A tryptophan, the only one at the binding site, sat in a loop of the target, a steroid delta-isomerase from Pseudomonadota. The site also took in two phenylalanines, a leucine-rich helical stretch and a polar loop.

Target sequence: MDRLPRLACSDPRLTRLIAIYETLAPATLGALEALFAPQARFVDPFNDVSGPAAIRRVFEHMFETVDAPRFEVLDAAIGAGGGAFLLWNFHFQSRDKQRTPRCIQGTSHLRFDEQGRVLLHQDHWDPARQLYEGVPLLGGLLRRLREHLAAR

Starting minibinder, 85 residues: SKHPRVAGAMLEMMIHFMIAAGPDGLQDFAKIMEKFIDEHLESDETDEEVMQKLLEATRKWAEKHFDPDEAERLMKIVRRIARNQ

Co-folded model of the target and the binder:
């Protein structure tokens, strides 16, 4: 069952990006890398990197860390300033023995250069709500570790 | 604290494990790390001694929750984190 035909987006820069993101695999990382301008910046809750090679490495690390990663774009829009916004689900399985299915919902802000390549890809999603929901001790642990990072 | 380098390693490991482990494994890791803080982060031991205890506790956790090949892959990452502190 394919959800892509329900999006009413005519911008070819965005249509191409969505297609690549939704079919992303280790073998297609070259096509992903080609989407980005040489000075492109990629930001999410865990990463802030620049350049297509560094951005490719973020996605390589993703494939090394989780099983069955899959983006599902739910909605898209072009803003008045020429950037784009995506709403998405990111599905994956943990690699532990349970192979727990996980889903993160987030948004992306995208900006393009004059050639239609991505200059900015900034993800917004809440790790506390979406990863920590079933792990009540995690917030307390983070607080305690911050206290211990301070040097005397 | 007496061991801020060890706390830094623990934080970096936890960031990695938020994605790599499922909720049950991550909850168990958090419980183990809370106990580790209580027992070791204000001790008079050296950073190296405390770090080796952290690596052993993490290894036991990884072996409990991951198949042998994945546990070894994780421990390579963990050892790198420890060295970089």
């Amino acid at each position: 069952m394919d959800r892509l035909p329900r999006l009413a987006c005519s911008d070819p820069r965005l249509t191409r990006l969505i297609a690549i993101y939704e079919t992303l695999a280790p073998a297609t990382l070259g096509a992903l890398e080609a989407l980005f301008a040489p000075q492109a910046r990629f930001v999410d809750p865990f990463n802030d990197v620049s350049g297509p090679a560094a951005i490719r490495r973020v996605f390589e690390h993703m494939f090394e860390t989780v099983d069955a990663p899959r983006f599902e774009v739910l909605d898209a829009a072009i803003g008045a300033g020429g950037g784009a916004f995506l709403l998405w689900n990111f599905h994956f399985q943990s690699r532990d023995k349970q192979r727990t299915p996980r889903c993160i919902q987030g948004t992306s802000h995208l900006r393009f250069d004059e050639q239609g390549r991505v200059l900015l890809h900034q993800d917004h999603w809440d790790p506390a709500r979406q990863l920590y929901e079933g792990v009540p001790l995690l917030g307390g642990l983070l607080r305690r570790l911050r206290e211990h990072l301070a040097a005397r | 604290s007496k061991h801020p380098r060890v706390a830094g390693a623990m934080l970096e490991m936890m960031i990695h494990f938020m994605i790599a482990a499922g909720p049950d494994g991550l909850q168990d890791f958090a419980k183990i790390m809370e106990k580790f803080i209580d027992e070791h982060l204000e001790s008079d031991e050296t950073d190296e001694e405390v770090m080796q205890k952290l690596l052993e506790a993490t290894r036991k956790w990884a072996e409990k929750h991951f198949d042998p090949d994945e546990a070894e892959r994780l421990m390579k990452i963990v050892r790198r984190i420890a060295r970089n502190q």

The structures were modeled rather than measured, so every effect on binding is a prediction. Each round applied one or two swaps to the reference, the best binder up to that point.

Round 1 made E34H in binder helix 2, and it scored above the starting design. The glutamate had formed a salt bridge with target R144 and a hydrogen bond to the L141 backbone. Histidine gave up the salt bridge but hydrogen-bonded to both residues, added a bond to the target's L137 backbone, and rested against L137, G140 and L141. This broader fit probably outweighed the lost charge pair. The variant became the reference.

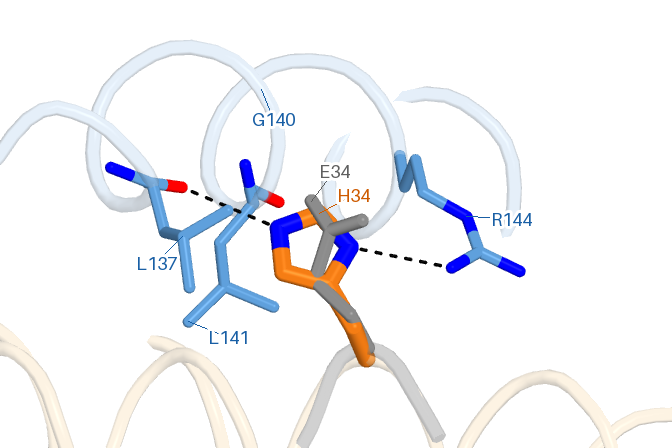
E34H, with the old side chain in gray, the new one in orange, and target L137, G140, L141 and R144 in blue. Throughout, dashed lines are the polar contacts of just the one model drawn; the text goes by what most predictions agree on, which may be fewer bonds.

Round 2 paired the loop swaps H3E and G22W, and the predicted effect was negative. Binder G22 had hydrogen-bonded through its backbone to target D96, whereas tryptophan only grazed S94, D96, T100 and R102. E3 brushed target H148, and binder S1 lost its hold there. Either swap could have been responsible, and neither was kept.

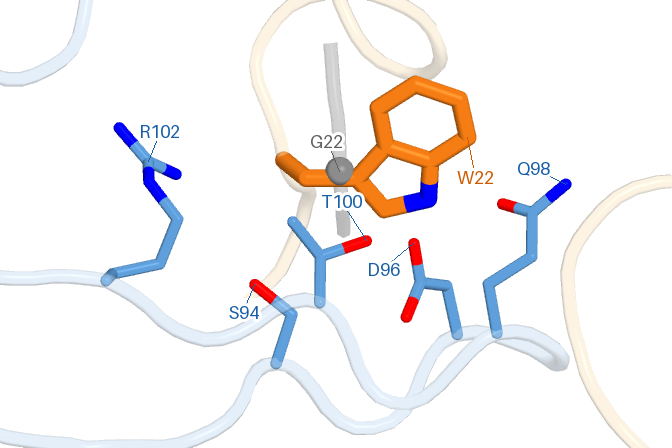
G22W with target S94, D96, Q98, T100 and R102.

Round 3, A7D with L11I in helix 1, scored about level with the reference. Aspartate kept the alanine's contact with target L149 but not H148, and isoleucine only skimmed target L145, where leucine had packed. New contacts elsewhere, including binder M14 against L145, may have compensated. The reference stood.

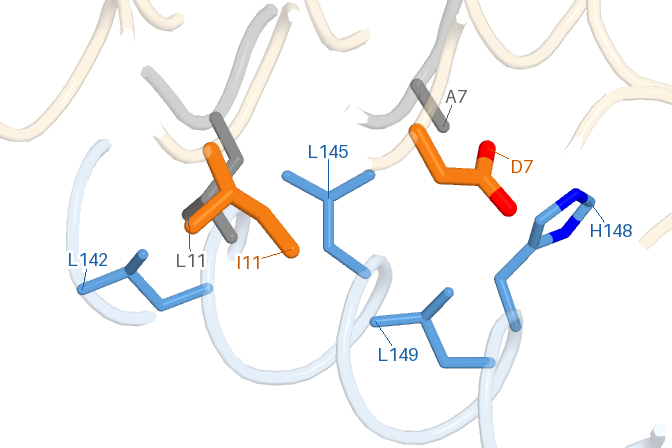
A7D and L11I beside target L142, L145, H148 and L149.

Round 4 introduced I19F in helix 1, with a strongly positive predicted effect. Isoleucine had sat among target F46, T65, V66 and F92. Phenylalanine retained them all and also reached W125 and L131, suggesting that its ring filled a largely hydrophobic, aromatic pocket more completely. Nearby, binder H16 gained a hydrogen bond to target T65, and binder A20 a backbone bond to target D96. I19F was carried forward with E34H.

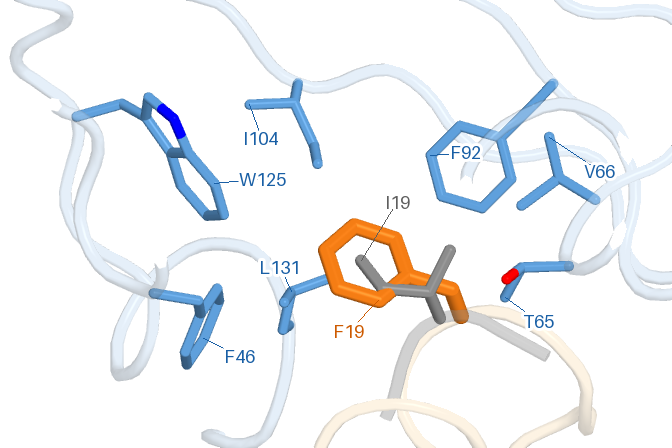
I19F among target F46, T65, V66, F92, W125 and L131.

In round 5, F66K, in the loop after binder helix 3, scored far below the reference and was dropped. The phenylalanine had lain against target R95 and D96, while lysine found no lasting contact. A flexible, positive side chain was probably a poor substitute for a flat ring beside an arginine. Binder H16 and A20 also lost their packing against target T65.

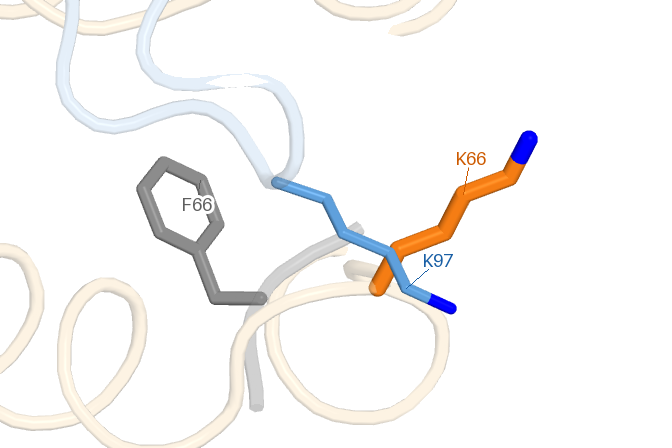
F66K near target K97, with the old binder laid onto the new pose.

Round 6 combined M14T in helix 1 with R73Q in helix 4, and the predicted effect was positive. Methionine had touched target L138, L141 and L142, but threonine reached only L142. Arginine had hydrogen-bonded to the backbone of target E64 while lying near the positive R95, and glutamine made no stable contact. Relief of that repulsion may have helped, as may new packing between binder L11 and target L145, but neither swap was tested alone. Both entered the reference.

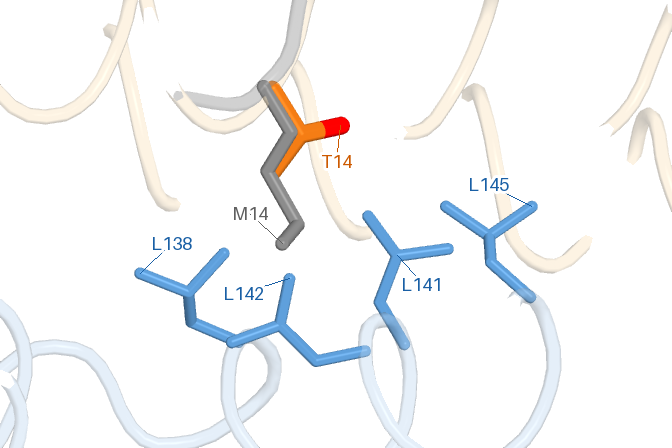
M14T with target L138, L141, L142 and L145.

Round 7 made F19I in helix 1 and A30L in helix 2, and the pair scored far below the reference. Isoleucine lost target V66, W125 and L131, while leucine added target L138 to the alanine's contact with L137. Given round 4, removal of the ring was the likelier cause, although the effect of A30L remained unknown. Both were discarded.

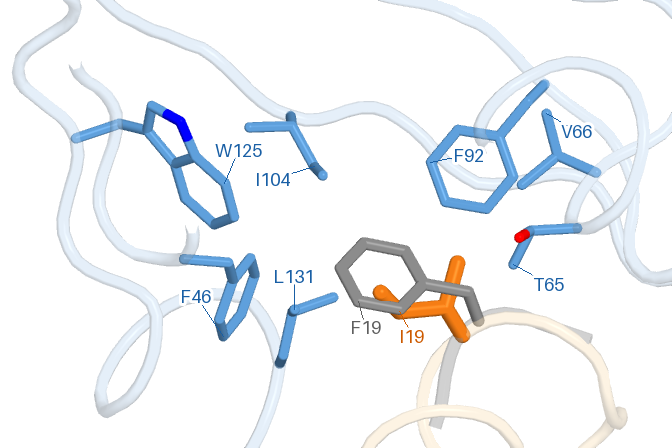
F19I among target F46, T65, V66, F92, W125 and L131.

For round 8, A7L and L11V in helix 1, the predicted effect was neutral. Leucine added target L145 to the alanine's contacts with H148 and L149, and valine still met L145. Binder S1 let go of H148, perhaps offsetting any gain. Neither swap was retained.

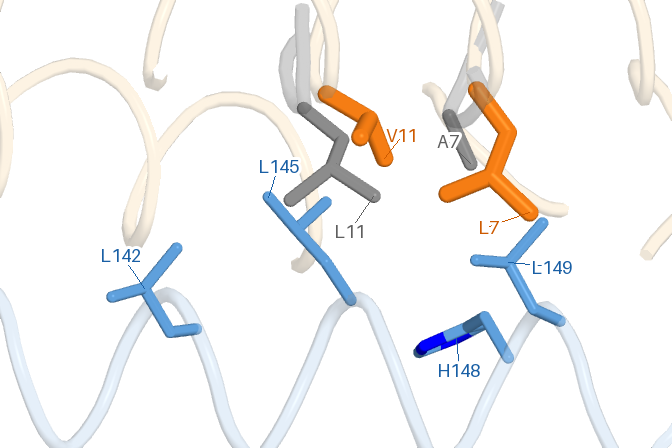
A7L and L11V beside target L142, L145, H148 and L149.

Round 9 placed G22S in the loop between helices 1 and 2, and it scored about even with the reference. Serine preserved the backbone bond to target D96 and added hydrogen bonds to S94, D96 and T100. However, binder P23 lost its packing against target T100, and binder D24 its bond to target Q98. The exchanges appeared to cancel, and glycine stayed.

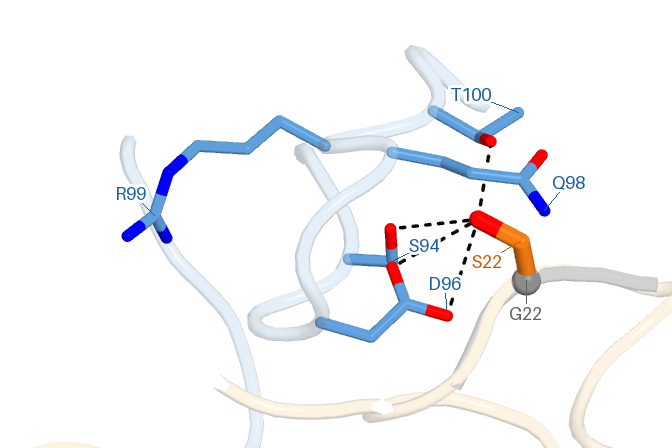
G22S with target S94, D96, Q98, R99 and T100.

Round 10, R80D in helix 4, had no clear predicted effect. The arginine's salt bridge with target E64 disappeared, and aspartate found no steady partner. The bridge may have been worth little, or a new hydrogen bond from binder H16 to target H61 may have made up for it. The reference kept arginine.

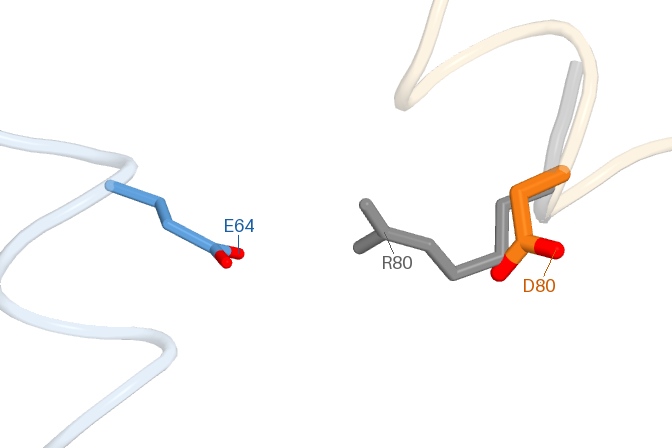
R80D near target E64.

Round 11 tried the loop swap G22L, and the predicted effect was strongly negative. Leucine kept the backbone bond to target D96 and pressed against D96, Q98 and T100. Meanwhile, binder A20 and P23 lost packing against target T65 and T100, respectively, and binder D24 lost its bond to Q98. With serine tolerated and the tryptophan variant scoring lower, this polar loop seemed to disfavor bulky hydrophobic groups. The lost contacts alone did not explain the drop, since serine shared some of them. Glycine was retained.

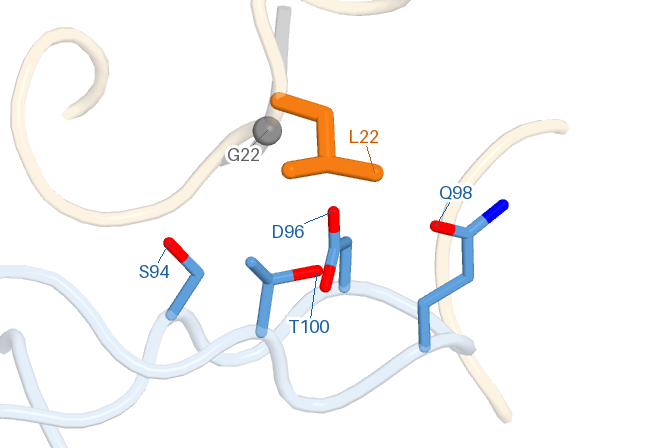
G22L with target S94, D96, Q98 and T100.

In round 12, G8N in helix 1 scored on a par with the reference and was not adopted. Asparagine settled against target L149, which glycine had only brushed, while binder S1 lost its hydrogen bond to the target's H148 backbone. The position apparently had room for a side chain without needing one.

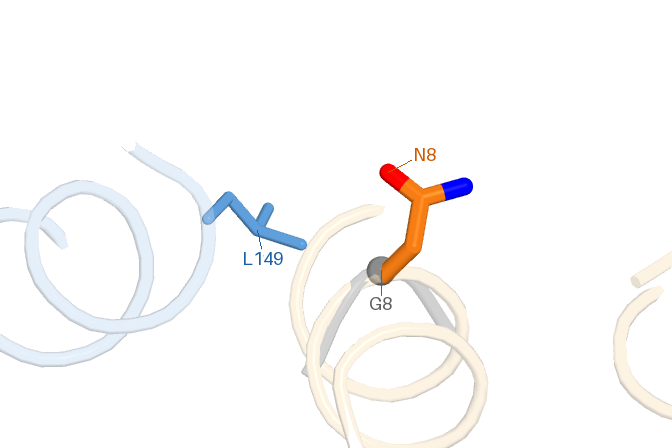
G8N beside target L149.

Round 13 made E42D in the loop after helix 2, with a neutral predicted effect. Glutamate had hydrogen-bonded to target H148, and the shorter aspartate scarcely reached it, so that bond appeared dispensable. The reference was unchanged.

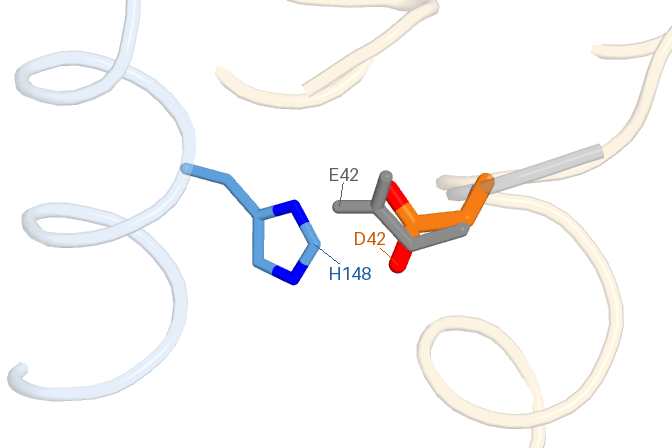
E42D near target H148.

Round 14, F19V in helix 1, scored far below the reference. Valine still touched target T65, V66, F92 and L131 but lost the aromatic F46 and W125. Like isoleucine, this branched side chain seemed too short to span the pocket. Phenylalanine remained.

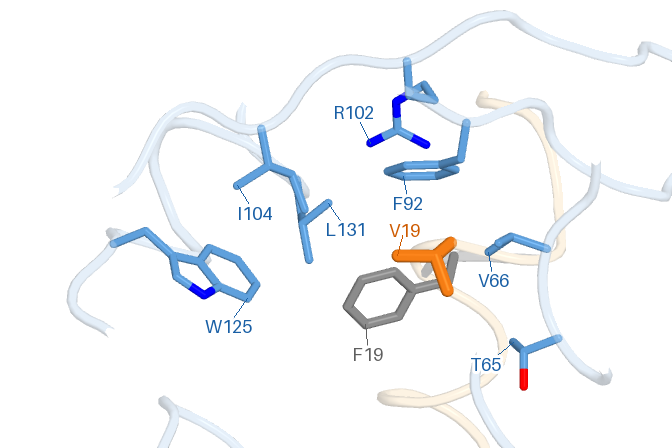
F19V among target F46, T65, V66, F92, W125 and L131.

Round 15 put S1T at the binder's N-terminus, and it scored about the same as the reference. Threonine stayed against target H148 without the serine's hydrogen bond to its backbone. Binder L11 and I37 picked up contacts with target L149 and H148, respectively, possibly balancing the loss. Serine was kept.

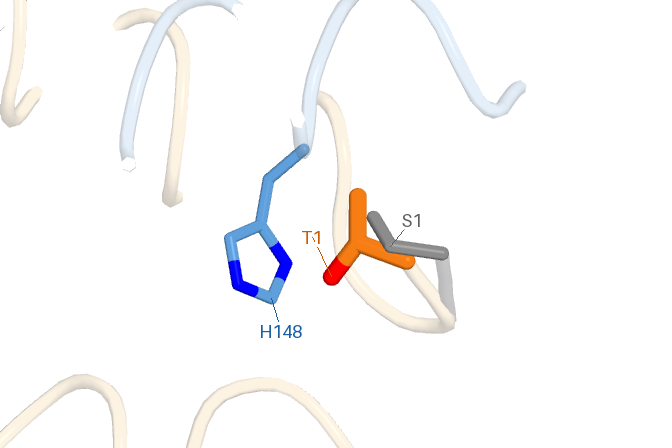
S1T beside target H148.

With P4V in helix 1, round 16 showed little predicted change. Proline had lightly touched target H148 and L149, whereas valine leaned on the terminal R152. Binder K2 gained a backbone hydrogen bond to H148 as binder E42 lost its own bond there, apparently an even trade. The swap was set aside.

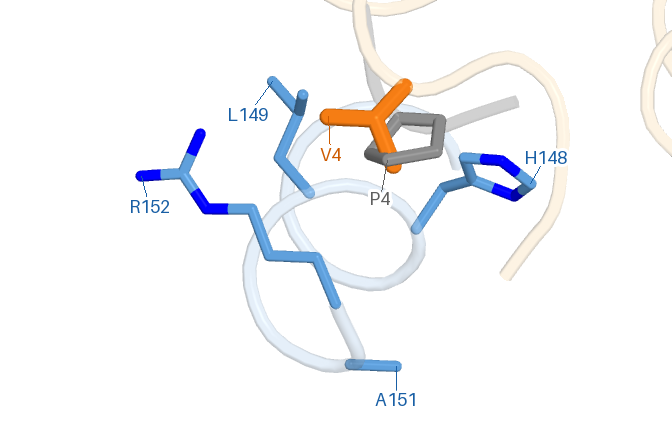
P4V with target H148, L149, A151 and R152.

Round 17 made A20E in helix 1, and its predicted effect was strongly negative. Glutamate kept the alanine's packing against target T65 and its backbone bonds to R95 and D96, so its own contacts did not explain the result. Elsewhere, binder H16 lost its hydrogen bond to T65, and binder L26 and E70 lost packing against target L138 and R95. A longer, charged side chain may have unsettled the surrounding fit. Alanine stayed.

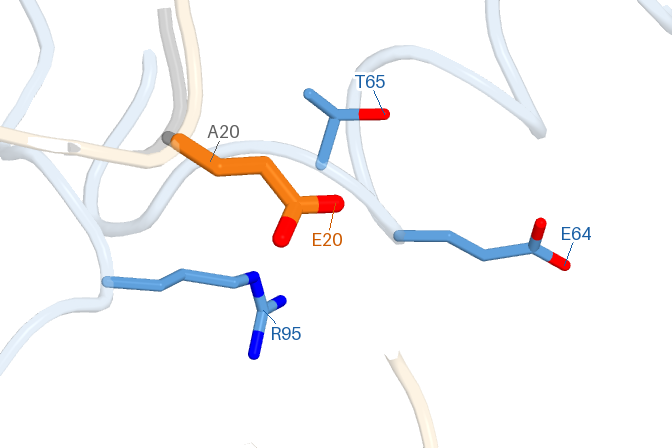
A20E with target E64, T65 and R95.

The best design overall was the round 6 variant, which carried M14T, I19F, E34H and R73Q. It scored far above the start, and its interface was predicted with confidence.

Final sequence: SKHPRVAGAMLEMTIHFMFAAGPDGLQDFAKIMHKFIDEHLESDETDEEVMQKLLEATRKWAEKHFDPDEAEQLMKIVRRIARNQ

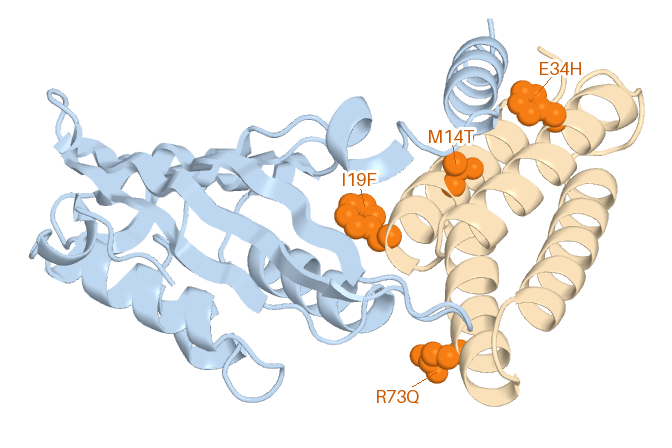
The final complex, with the target in pale blue, the binder in pale orange and the side chains that differ from the start as orange spheres.

Above all, the predictions favored phenylalanine at binder position 19, spanning the target pocket formed by F46, T65, V66, F92, W125 and L131. Against the target's S94 to T100 loop, they favored alanine at binder position 20, glycine or serine at 22, and phenylalanine at 66. Along the target's leucine-rich stretch, they preferred histidine to glutamate at binder position 34, where it combined packing with hydrogen bonds. Binder T14 and Q73 were supported only as a pair. Positions facing target H148 and L149 tolerated several swaps without gain, as did binder position 80 in its one test. The choices to avoid, by these predictions, were smaller aliphatic residues at 19, glutamate at 20, bulky hydrophobic residues at 22 and lysine at 66.